The target is the general stress protein CsbD from Celeribacter, or possibly one domain of it: MRWSSIEDKWFRFKSKAKQEWGALSDAQLDEIAGDRDRLEREIAATYGKTPDEVRFDVSSWKERVAVA

The starting design is a minibinder of 80 residues: SVADALESVEDYKFMVPFLTRRLEAAIAAGDERKSRTTRSKLISTKRLFAANRKIFRRLARQAIANGQGTPELYEALAEH

Folding the sequences together gives this model.
């Protein structure tokens, strides 16, 4: 699954992102608007992770949500 | 799609060295459980990288044969 597909359907993927990163608020997820860089920055800031750790986590998540 | 395959190749390419460093750190820390789980993930990630690289190359060659080659696709195929 391409990230552009996630971005285009952010309303649907927003709830899956909330399940994965429960500390992100609904307002934060709305402001992210499916932008991968914004998502990664908000995760890094909220969870105190390095950029590389977050890129790994987001890459892993993308593969898991790439269902059918 | 060739774009989906390329994106997967790039994601796995990033993940392999990250997992390698994580494994090395777990071994150095003597964390046996983390070493075992990280090693398992690294092995499967390397397999997925190789598998998706093969898929990407096949789809890219098909696209070129069908007259759908682009400079970006030729560059990606040469890199992977």
């Amino acid at each position: 699954m391409r990230w552009s597909s996630i971005e285009d359907k952010w309303f649907r993927f927003k709830s899956k992102a909330k399940q994965e990163w429960g500390a992100l608020s609904d307002a934060q997820l709305d402001e992210i608007a499916g932008d991968r860089d914004r998502l990664e920055r908000e995760i890094a800031a909220t969870y105190g992770k390095t950029p590389d750790e977050v890129r790994f986590d987001v890459s892993s998540w993308k593969e898991r949500v790439a269902v059918a | 799609s060739v774009a989906d395959a390329l994106e997967s190749v790039e994601d796995y390419k990033f993940m392999v060295p990250f997992l390698t460093r994580r494994l090395e750190a777990a071994i150095a820390a003597g964390d046996e459980r983390k070493s075992r789980t990280t090693r398992s993930k690294l092995i499967s990630t390397k397999r997925l990288f190789a598998a998706n690289r093969k898929i990407f190359r096949r789809l890219a060659r098909q696209a070129i044969a069908n007259g759908q080659g682009t400079p970006e696709l030729y560059e990606a195929l040469a890199e992977h």

The site combines the target's N-terminal residues M1, R2 and W3 with a helical surface around F56. Near F56 lie D52, E53 and R55 on one side and, on the other, S59, S60 and a charged cluster of R36, K62 and E63. The binder engages this site through its first helix, with acidic residues facing the N-terminus and the cluster, and F14, M15, F18 and L19 gathered around F56. All structures and binding outcomes described here are computational predictions rather than experimental observations.

## Mutant 1: position 11

The first change is D to H at position 11. Binder D11 forms salt bridges with target R36 and K62 and touches S59, but also lies near the like-charged E63. The change is predicted to weaken binding greatly. No reliable placement on the target emerges; the ring may fit poorly among these polar side chains.

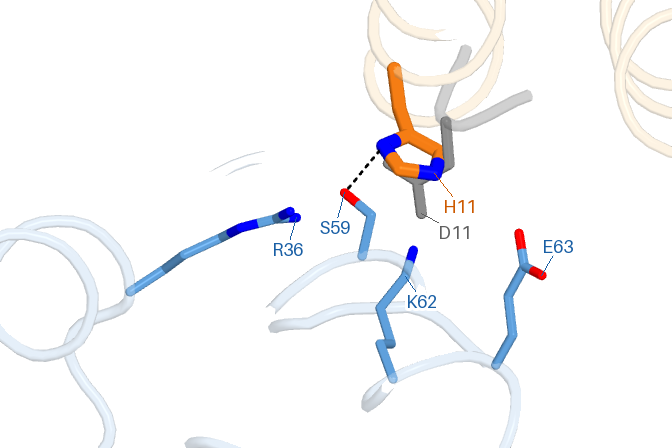
D to H at position 11, with the old side chain in gray, the new one in orange, and target R36, S59, K62 and E63 in blue. These views use one predicted model apiece and draw its polar contacts as dashes; the text goes by what most predictions agree on, which may be fewer bonds.

## Mutant 2: position 15

Binder M15 rests against target F56 and S59. Changing M to I at position 15 is expected to hurt, so the starting design remains the running best. The mutant's binding geometry is uncertain, but a shorter, β-branched side chain may lack methionine's flexible reach.

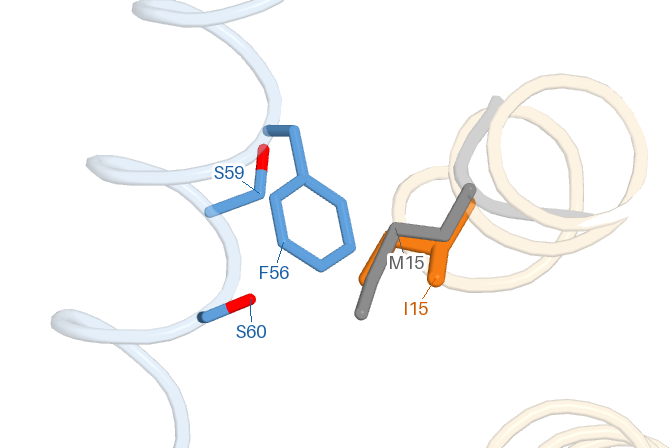
M to I at position 15, beside target F56, S59 and S60.

## Mutant 3: position 22

R to F at position 22 replaces a binder arginine that only grazes target F56. The change is predicted to be harmless but brings no gain, and is not kept. F22 packs against F56, while binder D11 gains a hydrogen bond to target S59 and no longer sits close to E63. These contacts do not explain the lack of benefit.

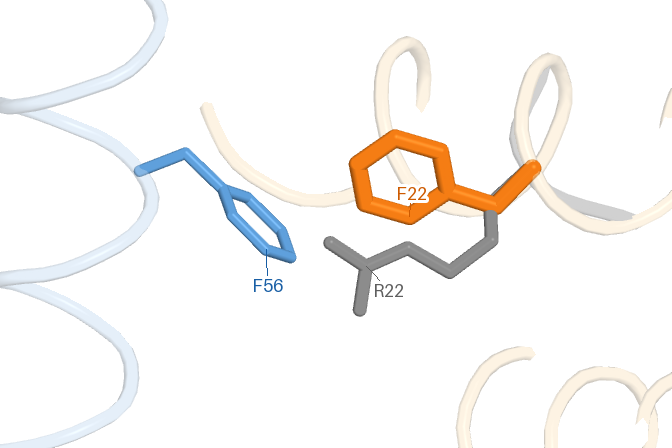
R to F at position 22 near target F56, with the old binder superimposed on the new pose.

## Mutant 4: positions 11 and 13

This mutant combines D to S at position 11 with K to E at position 13. Binder D11 bridges target R36 and K62 close to E63, whereas K13 makes no lasting target contact. The pair is predicted to strengthen binding greatly, and the mutant becomes the running best.

S11 hydrogen-bonds to target K62 and E63, although binder E7 loses its salt bridge to K62 and binder Y12 its hydrogen bond to E63. Serine may relieve repulsion from E63, and E13, still without a steady partner, may act through overall charge. Neither change can be credited alone.

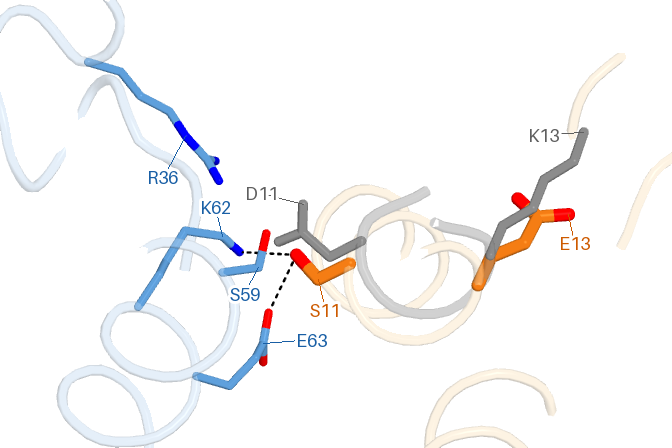
D to S at position 11 and K to E at position 13, with target R36, S59, K62 and E63.

## Mutant 5: positions 8 and 15

In the running best, S8 hydrogen-bonds to target E63, and M15 lies across target F56, S59 and S60. With S to N at position 8 and M to N at position 15, the mutant scores below that design.

N8 merely brushes target K62, and N15 retains only F56. Binder E7 and K41 gain salt bridges to K62 and E63, respectively, but binder D4 loses its hold on target M1 and the R2 backbone, and S11 its hydrogen bond to K62. Reduced packing at position 15 is a plausible cost, though either change could be responsible.

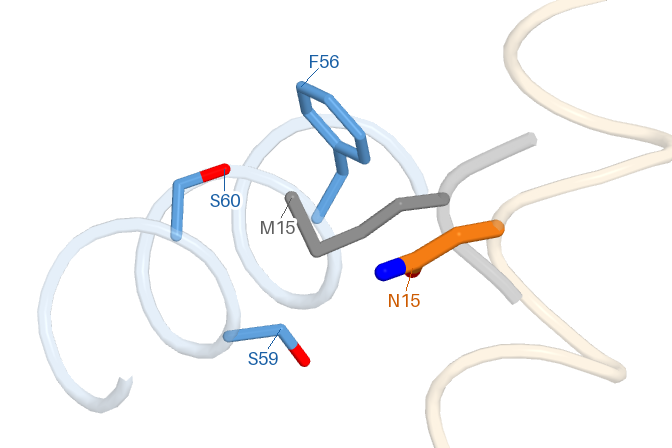
M to N at position 15, facing target F56, S59 and S60.

## Mutant 6: position 18

F to L at position 18 replaces a binder ring that contacts target D52, E53 and F56. This is computed to be highly unfavorable, and no dependable bound arrangement is found. Leucine is also hydrophobic, which suggests that the ring's size or flat shape matters.

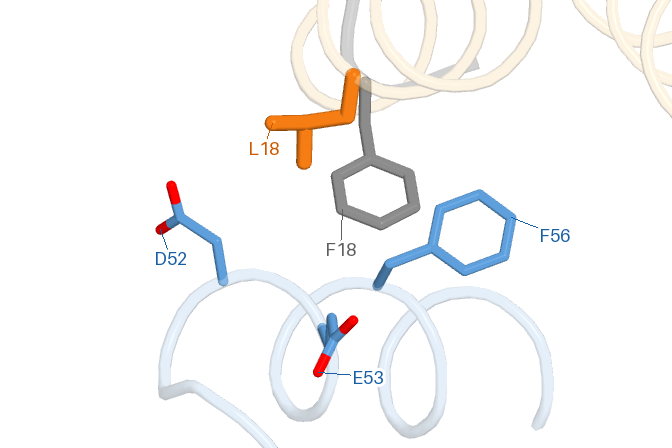
F to L at position 18, overlaid on the earlier design's pose with target D52, E53 and F56.

## Mutant 7: position 4

Binder D4 touches target M1, hydrogen-bonds to the backbone of R2 and forms a salt bridge with its side chain. D to K at position 4 is expected to hurt considerably. K4 keeps only the M1 contact, and its positive charge may be repelled by R2.

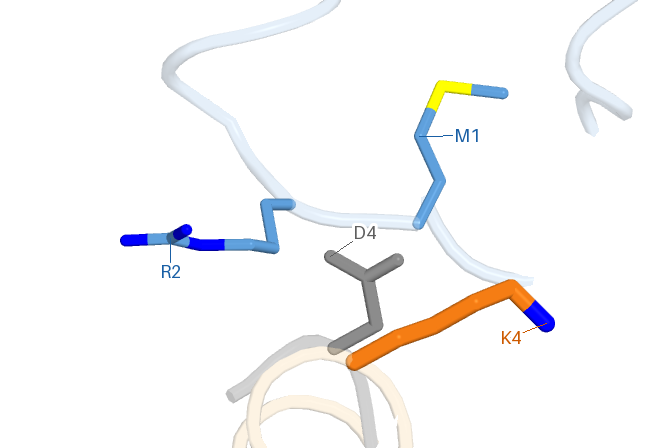
D to K at position 4, next to target M1 and R2.

## Mutant 8: position 4

D to A at position 4 replaces the same aspartate, the partner of target M1 and R2. The change is predicted to be helpful and is carried into the running best.

A4 also keeps only the M1 contact, while binder E7 regains its salt bridge to target K62 and S11 loses its hydrogen bond to that lysine. The aspartate's bonds to R2 thus appear dispensable. Alanine may benefit from its helix-forming tendency while avoiding the positive charge of K4.

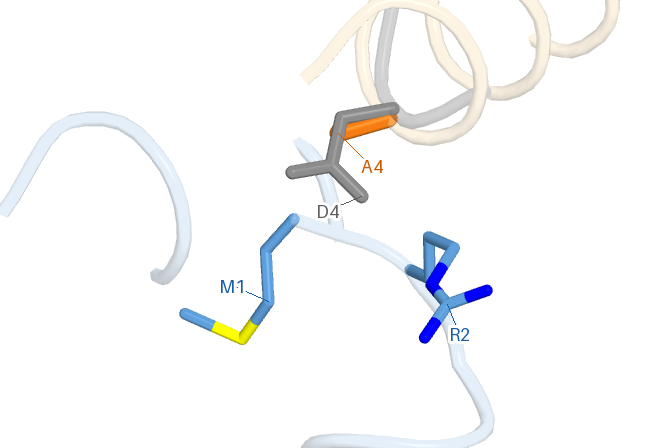
D to A at position 4, next to target M1 and R2.

## Mutant 9: positions 8 and 21

S to H at position 8 is paired with R to A at position 21. Binder S8 hydrogen-bonds to target E63, and R21 has only marginal contact with target D52. The mutant scores far below the running best and cannot be placed with confidence. Histidine may crowd the space that serine occupies, but its effect cannot be separated from the loss of arginine.

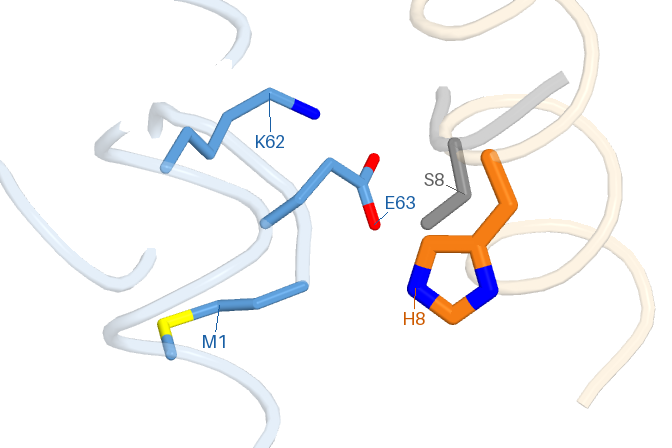
S to H at position 8, with target M1, K62 and E63.

## Mutant 10: position 11

Binder S11 now sits against target E63 and hydrogen-bonds to it. S to Y at position 11 is predicted to be very harmful. The model settles on no convincing complex; as with histidine, a ring may be too bulky for this position.

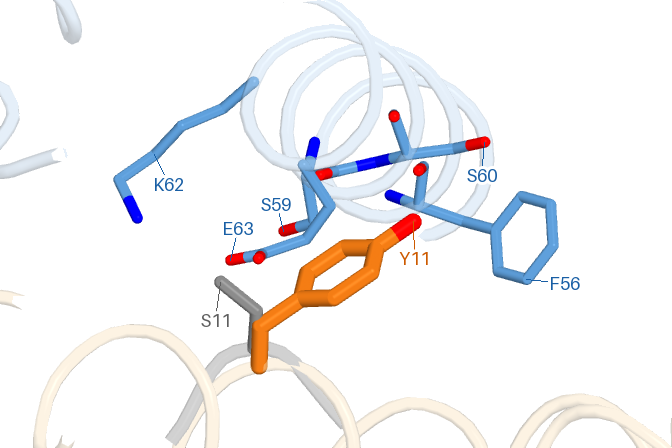
S to Y at position 11, overlaid on the earlier design's pose with target F56, S59, S60, K62 and E63.

## Mutant 11: position 52

N to Q at position 52 alters a residue of the binder's second helix that has no persistent target contact. Predicted binding is essentially unchanged, and the running best keeps N52. Q52 likewise finds no steady partner, consistent with a conservative change outside the interface.

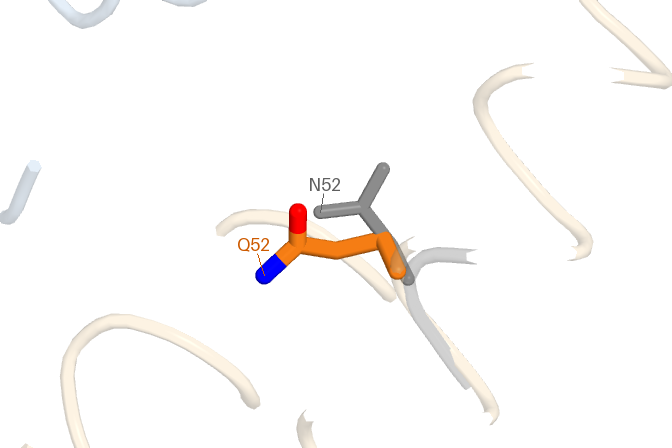
N to Q at position 52, with no target residue near enough to be drawn.

## Mutant 12: positions 11 and 15

Here S to Y at position 11 accompanies M to L at position 15. Binder S11 bonds to target E63, and M15 covers target F56, S59 and S60. Together the changes are predicted to weaken binding sharply, leaving no trustworthy pose. Tyrosine alone already carries a large predicted penalty; leucine does not rescue it, and its own effect remains unclear.

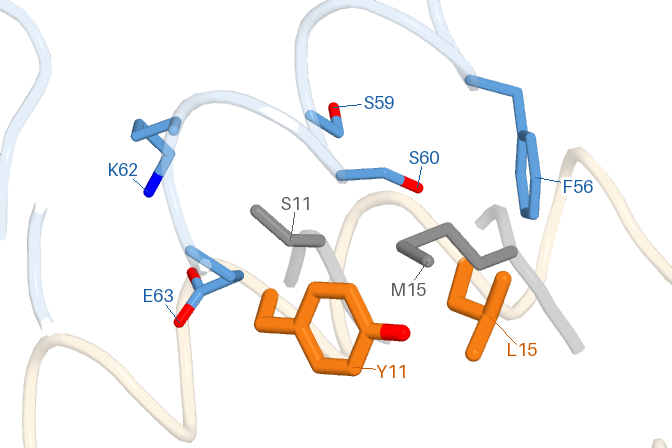
S to Y at position 11 and M to L at position 15, with target F56, S59, S60, K62 and E63.

## Mutant 13: position 15

M to H at position 15 again replaces the binder methionine spanning target F56, S59 and S60. The result is computed to be strongly unfavorable. H15 still touches F56 and S59 and adds a hydrogen bond to S59, but the S60 contact disappears, as does that between binder A4 and target M1. The new polar bond seems a poor substitute for flexible, nonpolar packing.

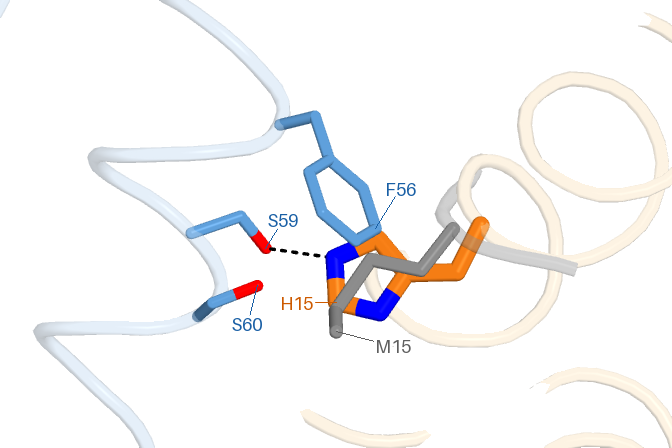
M to H at position 15, beside target F56, S59 and S60.

## Mutant 14: position 7

Binder E7 lies against target R2, hydrogen-bonds to the W3 backbone and pairs with K62. E to F at position 7 is expected to hurt severely. The new contacts cannot be assigned reliably, but a phenyl ring can supply neither the hydrogen bond nor the salt bridge, which probably accounts for the loss.

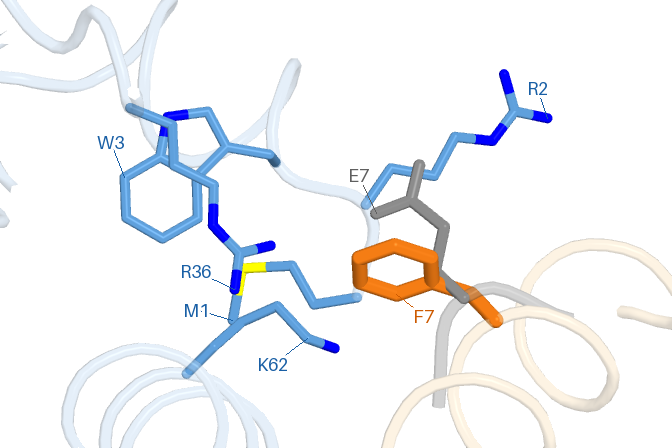
E to F at position 7, among target M1, R2, W3, R36 and K62.

## Mutant 15: position 18

F to Q at position 18 substitutes a polar amide for the binder ring resting on target D52, E53 and F56. This mutant scores far below the running best, and its position on the target is unresolved. Like leucine, glutamine lacks the broad aromatic face that this surface seems to favor.

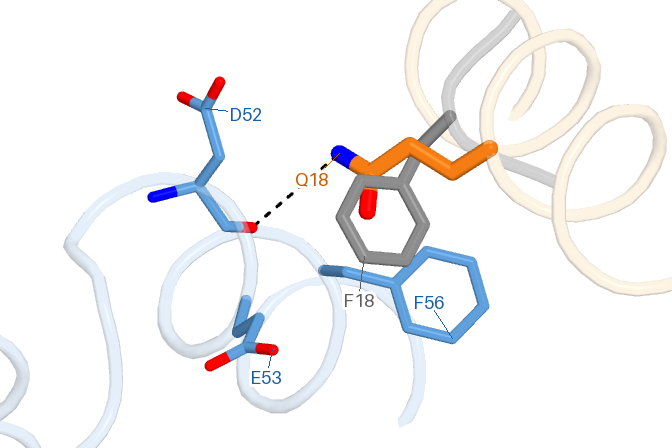
F to Q at position 18, with target D52, E53 and F56.

## Mutant 16: positions 18 and 21

The changes are F to V at position 18 and R to Y at position 21. Binder F18 contacts target D52, E53 and F56, while R21 just reaches D52. The combination is predicted to be very harmful and yields no credible bound structure. Loss of the F18 ring is the likely cause, given the other changes at that position, although Y21 may contribute.

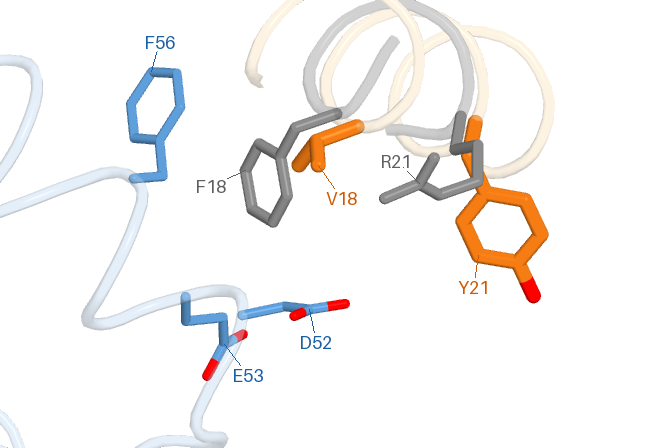
F to V at position 18 and R to Y at position 21, overlaid on the earlier design's pose with target D52, E53 and F56.

## Mutant 17: position 11

S to E at position 11 exchanges the binder serine bonded to target E63 for a longer, acidic residue. The change is predicted to strengthen binding and is kept.

E11 forms salt bridges with target R36 and K62, hydrogen-bonds to S59 and packs along S59, K62 and E63. Binder E7 also gains packing against K62. Compared with the original aspartate, glutamate's extra methylene may let it reach the basic residues while holding its charge farther from E63.

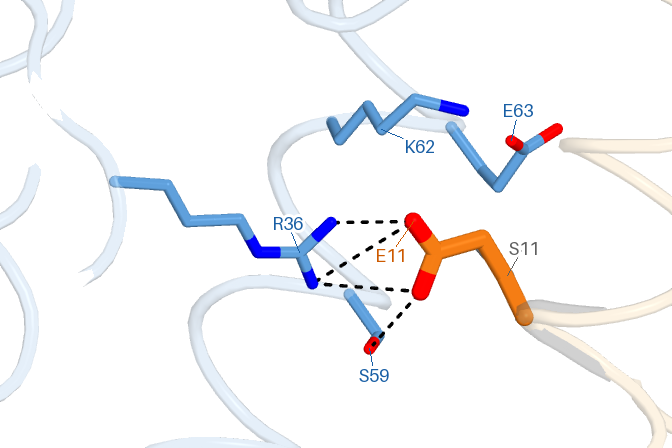
S to E at position 11, with target R36, S59, K62 and E63.

## The final design and the target's preferences

Mutant 17 is the best design overall and scores far above the start. It carries D to A at position 4, D to E at position 11 and K to E at position 13, and its interface is predicted with confidence.

Its sequence is: SVAAALESVEEYEFMVPFLTRRLEAAIAAGDERKSRTTRSKLISTKRLFAANRKIFRRLARQAIANGQGTPELYEALAEH

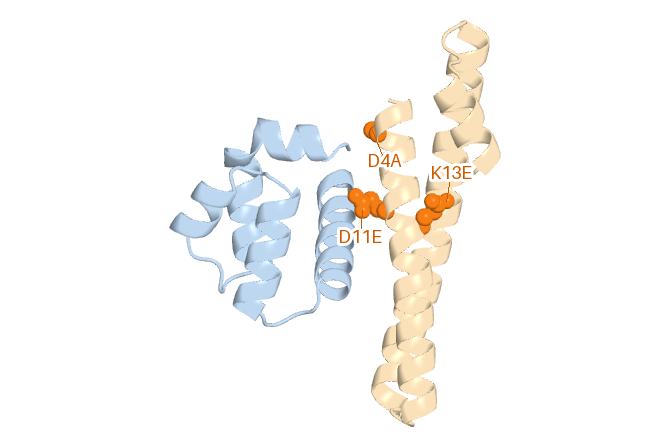
The final complex, with the target in pale blue, the binder in pale orange and the side chains that differ from the start as orange spheres.

The predictions favor a binder helix that offers nonpolar packing to target F56 and acidic side chains to R36 and K62. Around F56, they prefer phenylalanine at binder position 18 and methionine at 15, supported by F14 and L19, which are not varied here. In the polar region, they favor glutamate at 7, linking the target's W3 backbone to K62, and glutamate at 11, reaching both R36 and K62. Small, neutral alanine suits position 4 beside target M1. Binder S8 supplies a hydrogen bond to target E63, although its contribution, like that of binder E13, is not isolated.

The changes to avoid, according to the predictions, are lysine at position 4, rings at 7 or 11, β-branched or polar replacements at 15, and loss of the aromatic ring at 18. Additional contacts, such as packing from position 22 or a hydrogen bond from position 15, do not by themselves ensure stronger predicted binding.